# Fitting a Minibinder to a Nocardia YbaB/EbfC Protein

The starting design was a helical minibinder of 69 residues that found no reliable seat on its target, a YbaB/EbfC family nucleoid-associated protein from Nocardia.

Target sequence: MSAEMDALVANATAKLEALEAALYGLKQVRGQHTTEDGVVTVEVDSDGALVGLTLSEGVTSMAPTDVSQLIIWACRQASEDAGAQRSKVVATLNESFAPTPHSANGTVGGGPDSA

Starting binder: SEEELERRFDREADRERPLFDSPEKAERVVSYYKEIFRAILRSDGSGFSKAEAFRALLRAFRRAIRRAR

A model of the two together, with the target as the first chain:
């Protein structure tokens, strides 16, 4: 096996591991929002699915329809939070593949072009 | 369906009513959580599935039971 083939395999392996780590990170993303009073806390997964809901005892002072609207609004905020967390994961991956702002001596090419 | 999920909530509420200190408290808590559930089921574009909402509200309901005890 030539040294050139070994380098190709190592480079491909590293890229696959980075992509797998990013995919795992994206699946681990959670969005959360707690309303200002602390009455409603919502957690959603990366698909926007509701995975956690907590209602404090203070919720009973509110009309049920107001609580339901608050829950729905909180879910939207949590989904936006999850989107922000996903963007951070993507940005980190892009930084791993982005060219440096100046020529980096001794840096091995592990992330050529973006995409 | 929404009607099927509502019936499932009623069945779970019936199982939980005897755990309350009084029938009056039980009815207040059950009615309150059911109205929240109904309002969510009728909402458009909530961003989550009705089944997930059912499970989350049921957990919150069971937690409320423990606090009422």
């Amino acid at each position: 096996m030539s040294a050139e083939m070994d380098a190709l395999v190592a480079n491909a392996t590293a890229k696959l591991e980075a992509l797998e780590a990013a995919l795992y990170g994206l699946k681990q993303v959670r969005g959360q929002h707690t309303t200002e009073d602390g009455v409603v806390t919502v957690e959603v997964d990366s698909d926007g699915a509701l995975v956690g809901l907590t209602l404090s005892e203070g919720v009973t002072s509110m009309a049920p329809t107001d609580v339901s609207q608050l829950i729905i609004w909180a879910c939207r905020q949590a989904s936006e939070d999850a989107g922000a967390q996903r963007s951070k994961v993507v940005a980190t991956l892009n930084e791993s593949f982005a060219p440096t702002p100046h020529s980096a001596n001794g840096t091995v090419g592990g992330g050529p072009d973006s995409a | 369906s929404e009607e099927e999920l509502e019936r499932r909530f009623d069945r779970e509420a019936d199982r939980e009513r005897p755990l309350f200190d009084s029938p009056e408290k039980a009815e207040r808590v059950v009615s309150y959580y059911k109205e929240i559930f109904r309002a969510i089921l009728r909402s458009d574009g909530s961003g989550f599935s009705k089944a997930e909402a059912f499970r989350a509200l049921l957990r919150a309901f069971r937690r409320a039971i423990r606090r009422a005890r």

Every structure and binding verdict here was predicted from a modeled interface, not measured. Each variant was built on, and compared with, the best design so far, called the incumbent. All swaps were in the binder, and target residues are identified as such.

## 1. Ile36Val and Leu57Phe

Ile36Val in helix 2 and Leu57Phe in helix 3 were together predicted to stabilize the complex. The binder now took a definite position, with Val36 against target Pro64 and Val67, and Phe57 against target Leu53. Both met nonpolar partners, though neither can be credited alone. This variant became the incumbent.

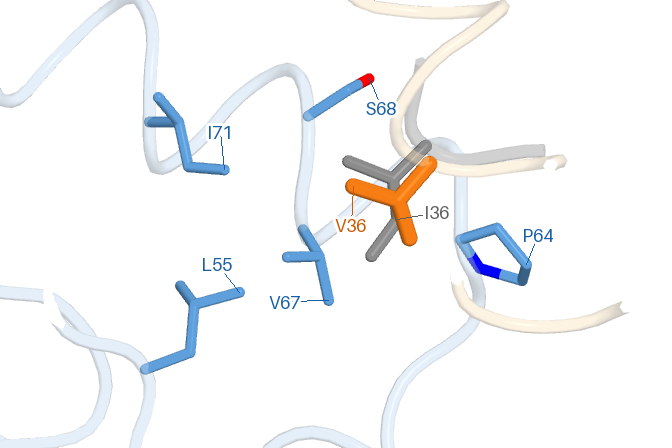
Ile36Val beside target Leu55, Pro64, Val67, Ser68 and Ile71, with the old side chain gray, the new one orange and target residues blue. Only one of the repeated predictions is pictured each time, with dashes for its possible hydrogen bonds; only those that persist from model to model count as bonds in the text.

## 2. Ile40Val

Ile40Val, in helix 2, was computed to be roughly neutral. Valine rested on target Ser68 and Ile71 as isoleucine had, suggesting that the missing methyl group mattered little. Binder Glu52 also reached target Ala49, but the incumbent stayed.

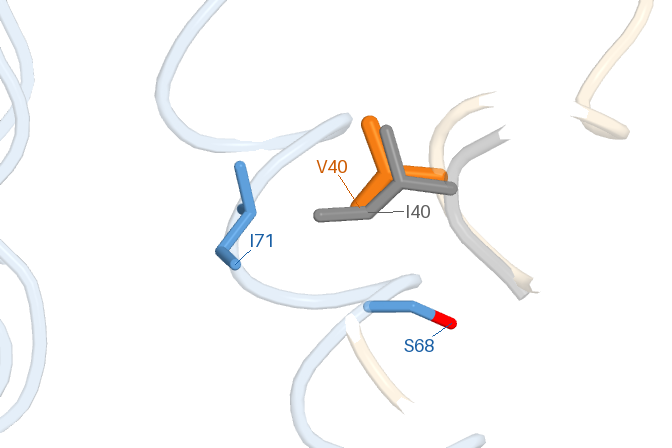
Ile40Val with target Ser68 and Ile71.

## 3. Ala39Ser

The helix 2 swap Ala39Ser was computed to be favorable and was carried forward. Alanine had only grazed target Ser68, whereas serine formed a hydrogen bond to it. Giving this polar target residue a partner probably explains the gain.

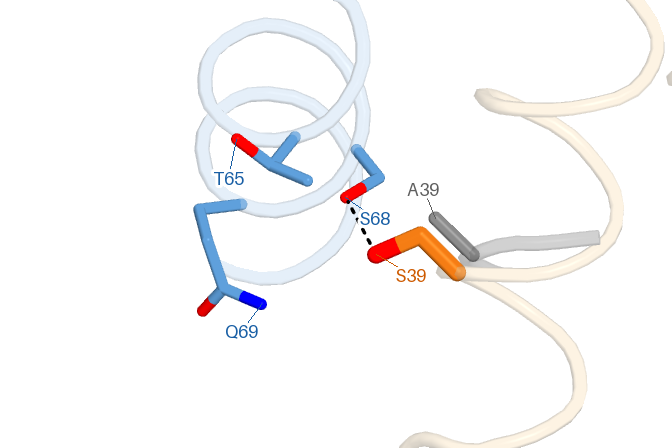
Ala39Ser near target Thr65, Ser68 and Gln69.

## 4. Phe57Met

In helix 3, Phe57Met was predicted to stabilize the complex, giving a new incumbent. The ring had leaned on target Leu53, while methionine merely brushed target Leu50 and Leu53. Binder Ala56 now met target Val51, and binder Phe61 replaced Ala60 against target Leu55. The more flexible side chain may have helped indirectly, by letting the helix settle.

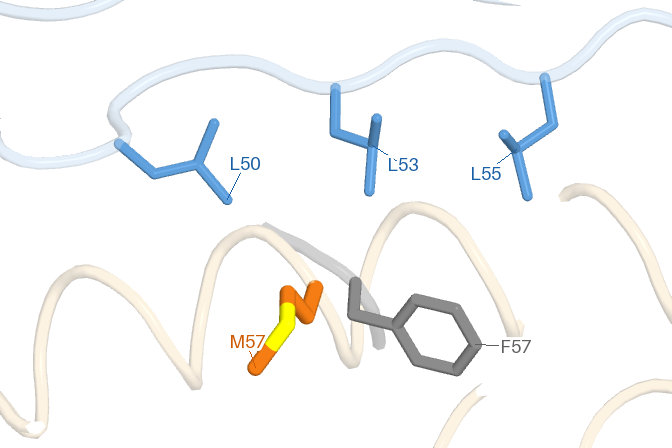
Phe57Met among target Leu50, Leu53 and Leu55.

## 5. Val36Ala

Val36Ala was predicted to destabilize the complex severely and was dropped. Valine had nestled against target Pro64, Val67 and Ser68; with alanine, no dependable binding arrangement emerged. A lone methyl group was probably too small to cover this patch.

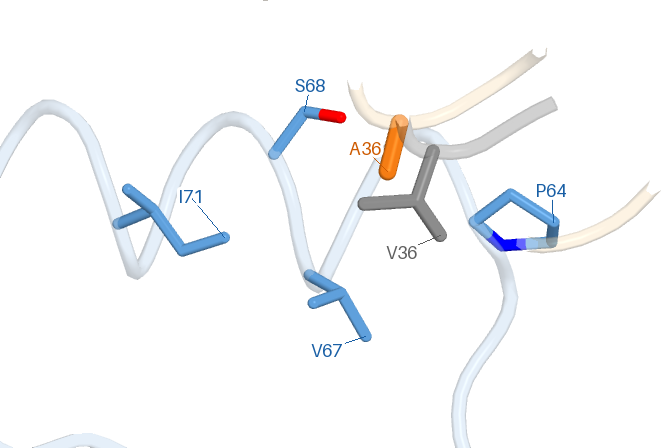
Val36Ala facing target Pro64, Val67, Ser68 and Ile71.

## 6. Met57Val and Ala64Met

The helix 3 pair Met57Val and Ala64Met was computed to be strongly unfavorable. Val57 kept only a glancing touch on target Leu53, and binder position 64 made no lasting contact before or after. Among other shifts, binder Tyr33, Val36 and Ala53 lost contacts, although binder Arg63 gained a hydrogen bond to target Thr54. Valine's poor helix propensity may have contributed, but the swaps were not separated.

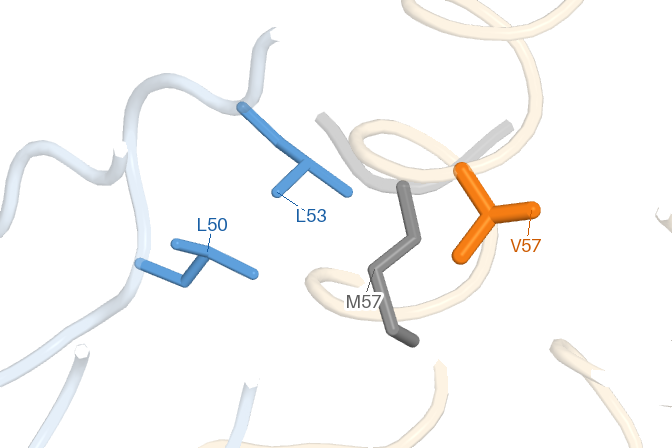
Met57Val with target Leu50 and Leu53.

## 7. Tyr33Phe

Tyr33Phe, in helix 2, was predicted to destabilize the complex greatly. Tyrosine had lain against target Val59 and Thr60, and without its hydroxyl the binder could not be placed with confidence. No hydrogen bond from that hydroxyl to the target had been seen, so the contacts leave the loss unexplained.

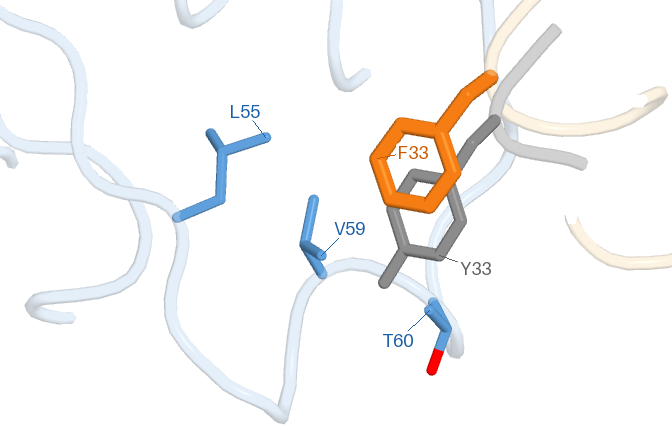
Tyr33Phe near target Leu55, Val59 and Thr60.

## 8. Tyr32Leu

Next door, Tyr32Leu was computed to be highly unfavorable. Tyrosine had hydrogen-bonded to the backbone of target Val59 and Met62 while pressing against target Thr60, Met62 and Pro64. Leucine offers neither a hydroxyl nor a flat ring, which plausibly explains why the variant had no settled position.

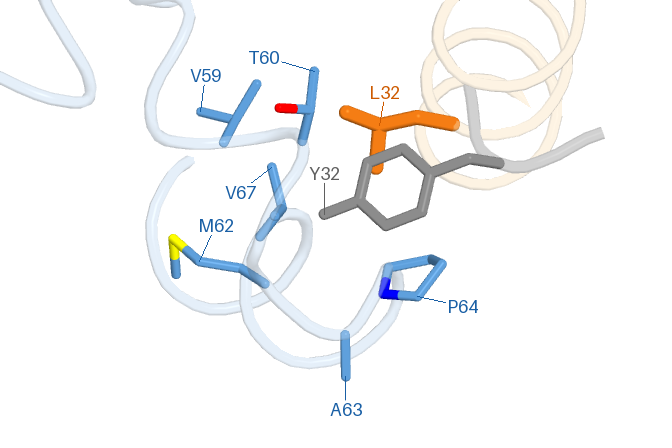
Tyr32Leu with target Val59, Thr60, Met62, Ala63 and Pro64.

## 9. Phe61Val

Phe61Val, in helix 3, was predicted to destabilize the complex, and the incumbent stood. Phenylalanine had reached target Leu55, but valine, apparently too short, found no consistent partner. Among the accompanying shifts, binder Ile40 parted from target Ile71, and binder Ala53 from target Leu50.

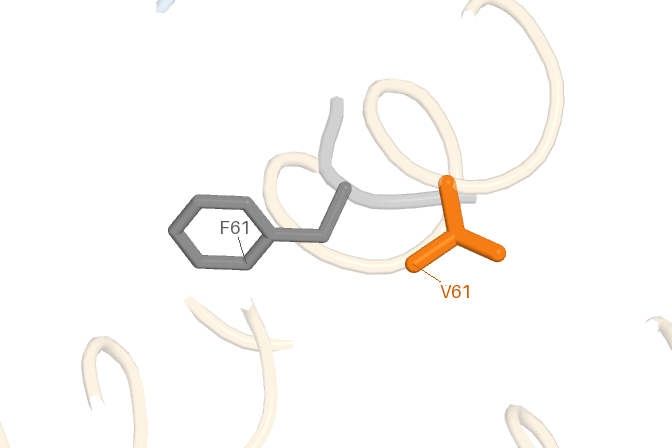
Phe61Val, with the old binder laid onto the new pose and no target residue near enough to draw.

## 10. Ser43Arg and Arg63Lys

Combining Ser43Arg in the loop with Arg63Lys in helix 3 was computed to be very unfavorable. Arg43 made fuller contact with target Ile72 than serine had. Lys63, however, only skimmed target Thr54, where arginine had hydrogen-bonded to the backbone of target Leu53. That loss, with reduced packing by binder Tyr33, Ala53 and Ala56, may have outweighed the gain.

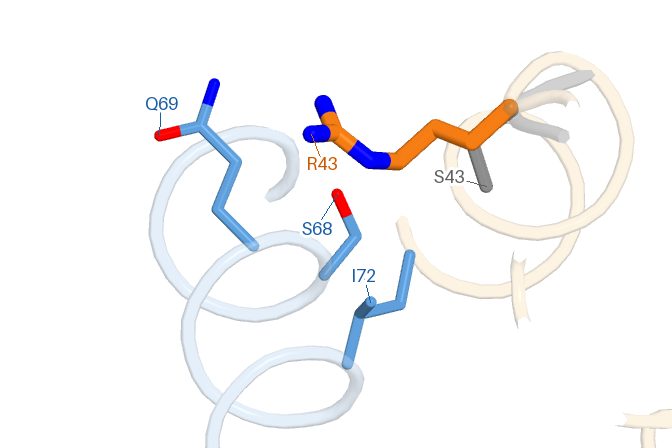
Ser43Arg beside target Ser68, Gln69 and Ile72.

## 11. Ala60Val and Arg67Gly

Ala60Val and Arg67Gly, both in helix 3, were jointly predicted to destabilize the complex. Val60 kept alanine's contact with target Leu53 and added target Leu55. Glycine gave up arginine's hydrogen bond to the target Leu55 backbone and its contact with target Glu57, and some packing was lost elsewhere. Glycine can also fray a helix, though either swap could have been responsible.

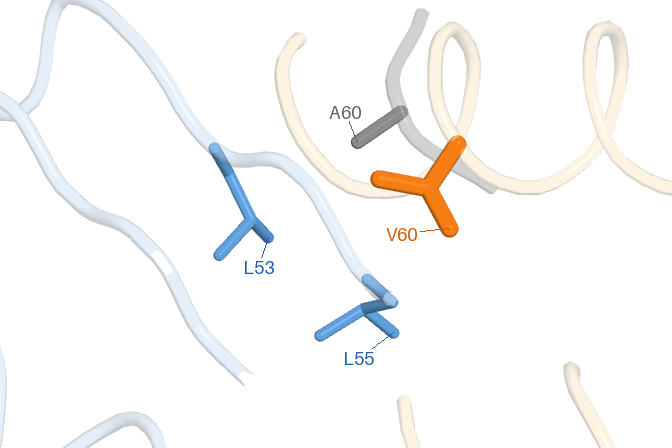
Ala60Val with target Leu53 and Leu55.

## 12. Tyr32Ala and Met57Phe

Tyr32Ala with Met57Phe was computed to be strongly unfavorable. No trustworthy placement remained. Alanine could not supply tyrosine's hydrogen bonds to target Val59 and Met62, while phenylalanine reversed an earlier favorable swap near target Leu53. Both plausibly contributed.

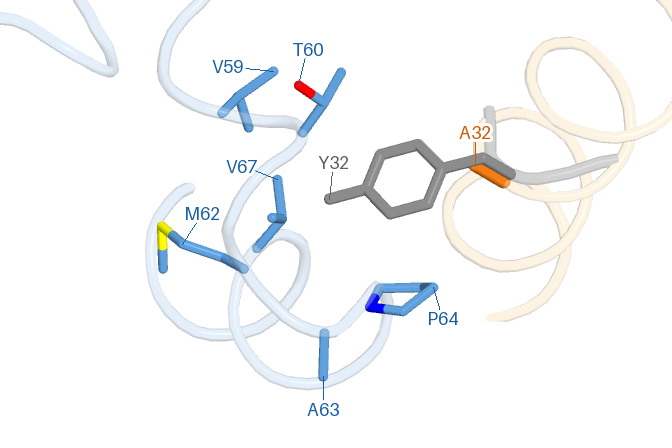
Tyr32Ala, with the variant laid onto the earlier design's pose, near target Val59, Thr60, Met62 and Pro64.

## 13. Glu35Met

In helix 2, Glu35Met was computed to be unfavorable. Methionine lay against target Pro64 just as glutamate had, so the contacts offer no explanation. The position may suit a charged, well-hydrated side chain better than a nonpolar one.

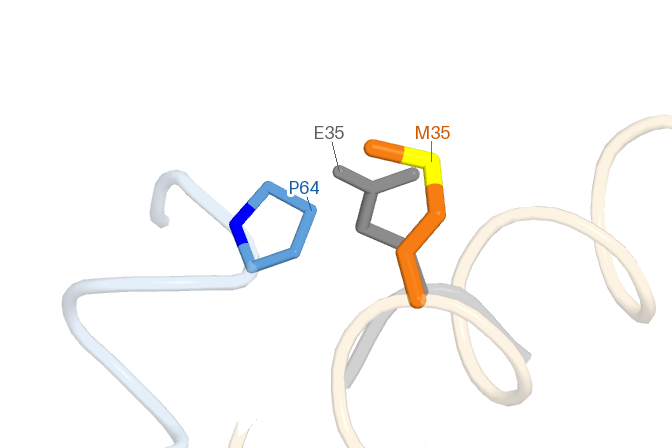
Glu35Met beside target Pro64.

## 14. Glu52Val

Glu52Val, early in helix 3, was predicted to destabilize the complex sharply. Valine turned a faint touch on target Leu50 into real packing, but binder Ala56 lost target Val51. These small changes hardly account for the result; a β-branched residue may have disturbed the start of the helix.

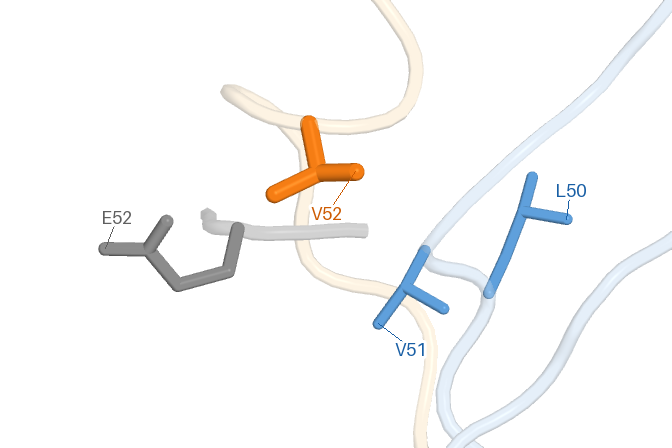
Glu52Val with target Leu50 and Val51.

## 15. Val36Thr and Phe61Ile

Together, Val36Thr and Phe61Ile were computed to be highly unfavorable. Thr36 kept target Pro64 and Val67 but lost target Ser68, and Ile61 failed to hold target Leu55. Other contacts shifted along both helices. A hydroxyl in a largely nonpolar patch and a shorter reach from helix 3 are both possible causes.

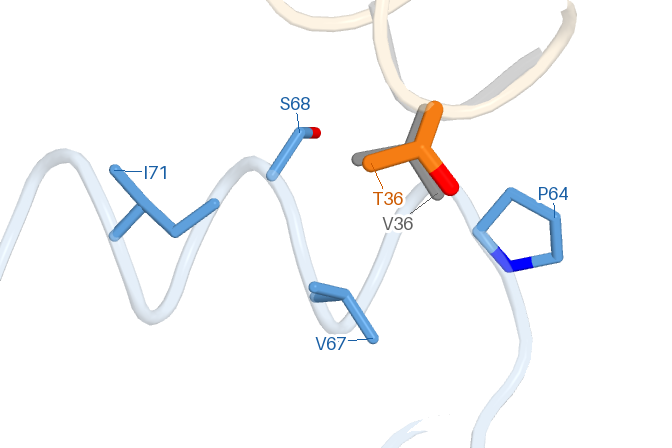
Val36Thr facing target Pro64, Val67, Ser68 and Ile71.

## 16. Glu35Arg and Ser39Glu

Glu35Arg and Ser39Glu, a turn apart in helix 2, were predicted to stabilize the complex, and the variant became the incumbent. Arg35 stayed against target Pro64. Glu39 kept the hydrogen bond to target Ser68 and also reached target Thr65, both bonding to it and packing against it.

In the binder's loop, Ser43 and Phe48 settled on target Ile72. Phe48 left target Leu50, whose backbone now hydrogen-bonded to that of binder Gly47. A carboxylate suits the target's neighboring hydroxyls, and arginine might steady it along the helix, but neither swap was tried alone.

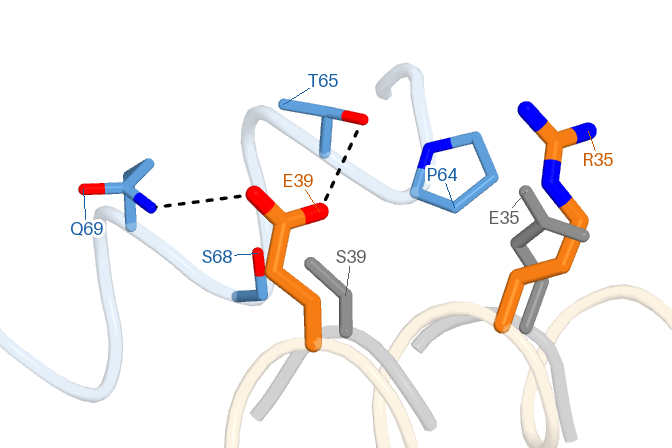
Ser39Glu and Glu35Arg with target Pro64, Thr65, Ser68 and Gln69.

## 17. Tyr32His

Tyr32His was predicted to destabilize the complex severely and was not kept. Histidine retained the backbone hydrogen bond to target Val59 and packing with target Thr60 and Pro64, but lost target Met62 altogether. Binder Glu39 also lost its hydrogen bonds to target Thr65 and Ser68. The shorter side chain probably could not span the site as tyrosine did.

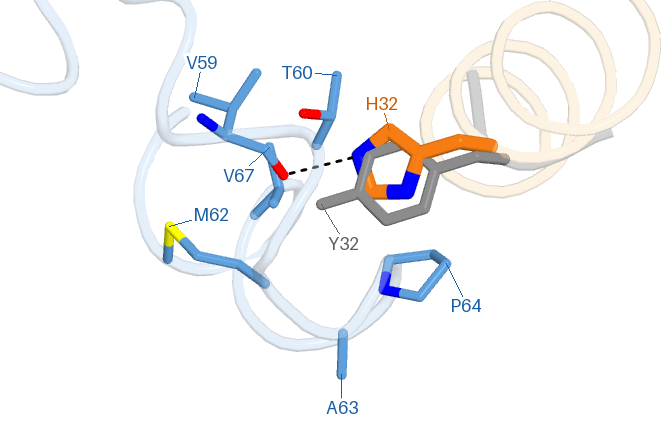
Tyr32His near target Val59, Thr60, Met62, Ala63 and Pro64.

## The resulting design and what the target wants

The best design overall was variant 16, which differed from the start by Glu35Arg, Ile36Val, Ala39Glu and Leu57Met. It was computed to be far more favorable than the starting design, with a confidently modeled interface.

Final binder: SEEELERRFDREADRERPLFDSPEKAERVVSYYKRVFREILRSDGSGFSKAEAFRAMLRAFRRAIRRAR

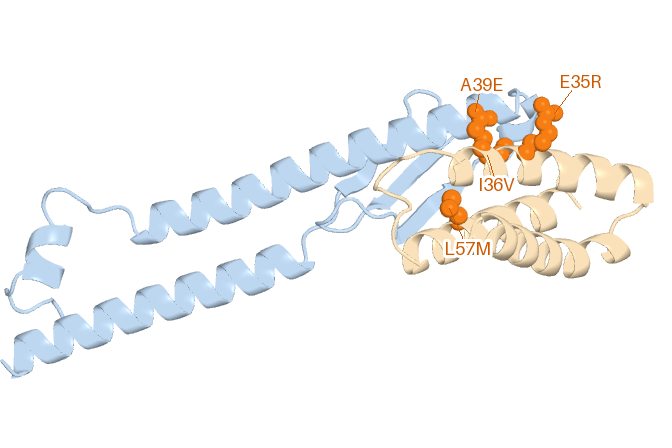
The whole final complex, with the target pale blue, the binder pale orange and side chains that differ from the start as orange spheres.

Along binder helix 2, the predictions favored tyrosine at 32, bonding to the backbone of target Val59 and Met62, and tyrosine with its hydroxyl intact at 33. Valine at 36 covered target Pro64 and Val67. Position 39 benefited from a hydrogen-bonding partner for target Ser68, faring best as glutamate alongside Arg35, while 40 accepted isoleucine or valine.

In the final model's loop, Gly47 paired with the target backbone, Phe48 covered target Ile72 and Cys75, and Lys50 formed salt bridges with target Asp45 and Asp47, though none of these was varied. In helix 3, alanines 53, 56 and 60 lay along the target's nonpolar stretch from Leu50 to Leu53, and binder Arg67 bonded to the backbone beyond it. The predictions preferred methionine to phenylalanine at 57, and a phenylalanine at 61 that reached target Leu55.

They argued against smaller side chains at binder positions 32, 33 and 61, alanine at 36, methionine at 35 and valine at 52. Added local packing was no guarantee of better predicted binding, especially when contacts elsewhere were lost.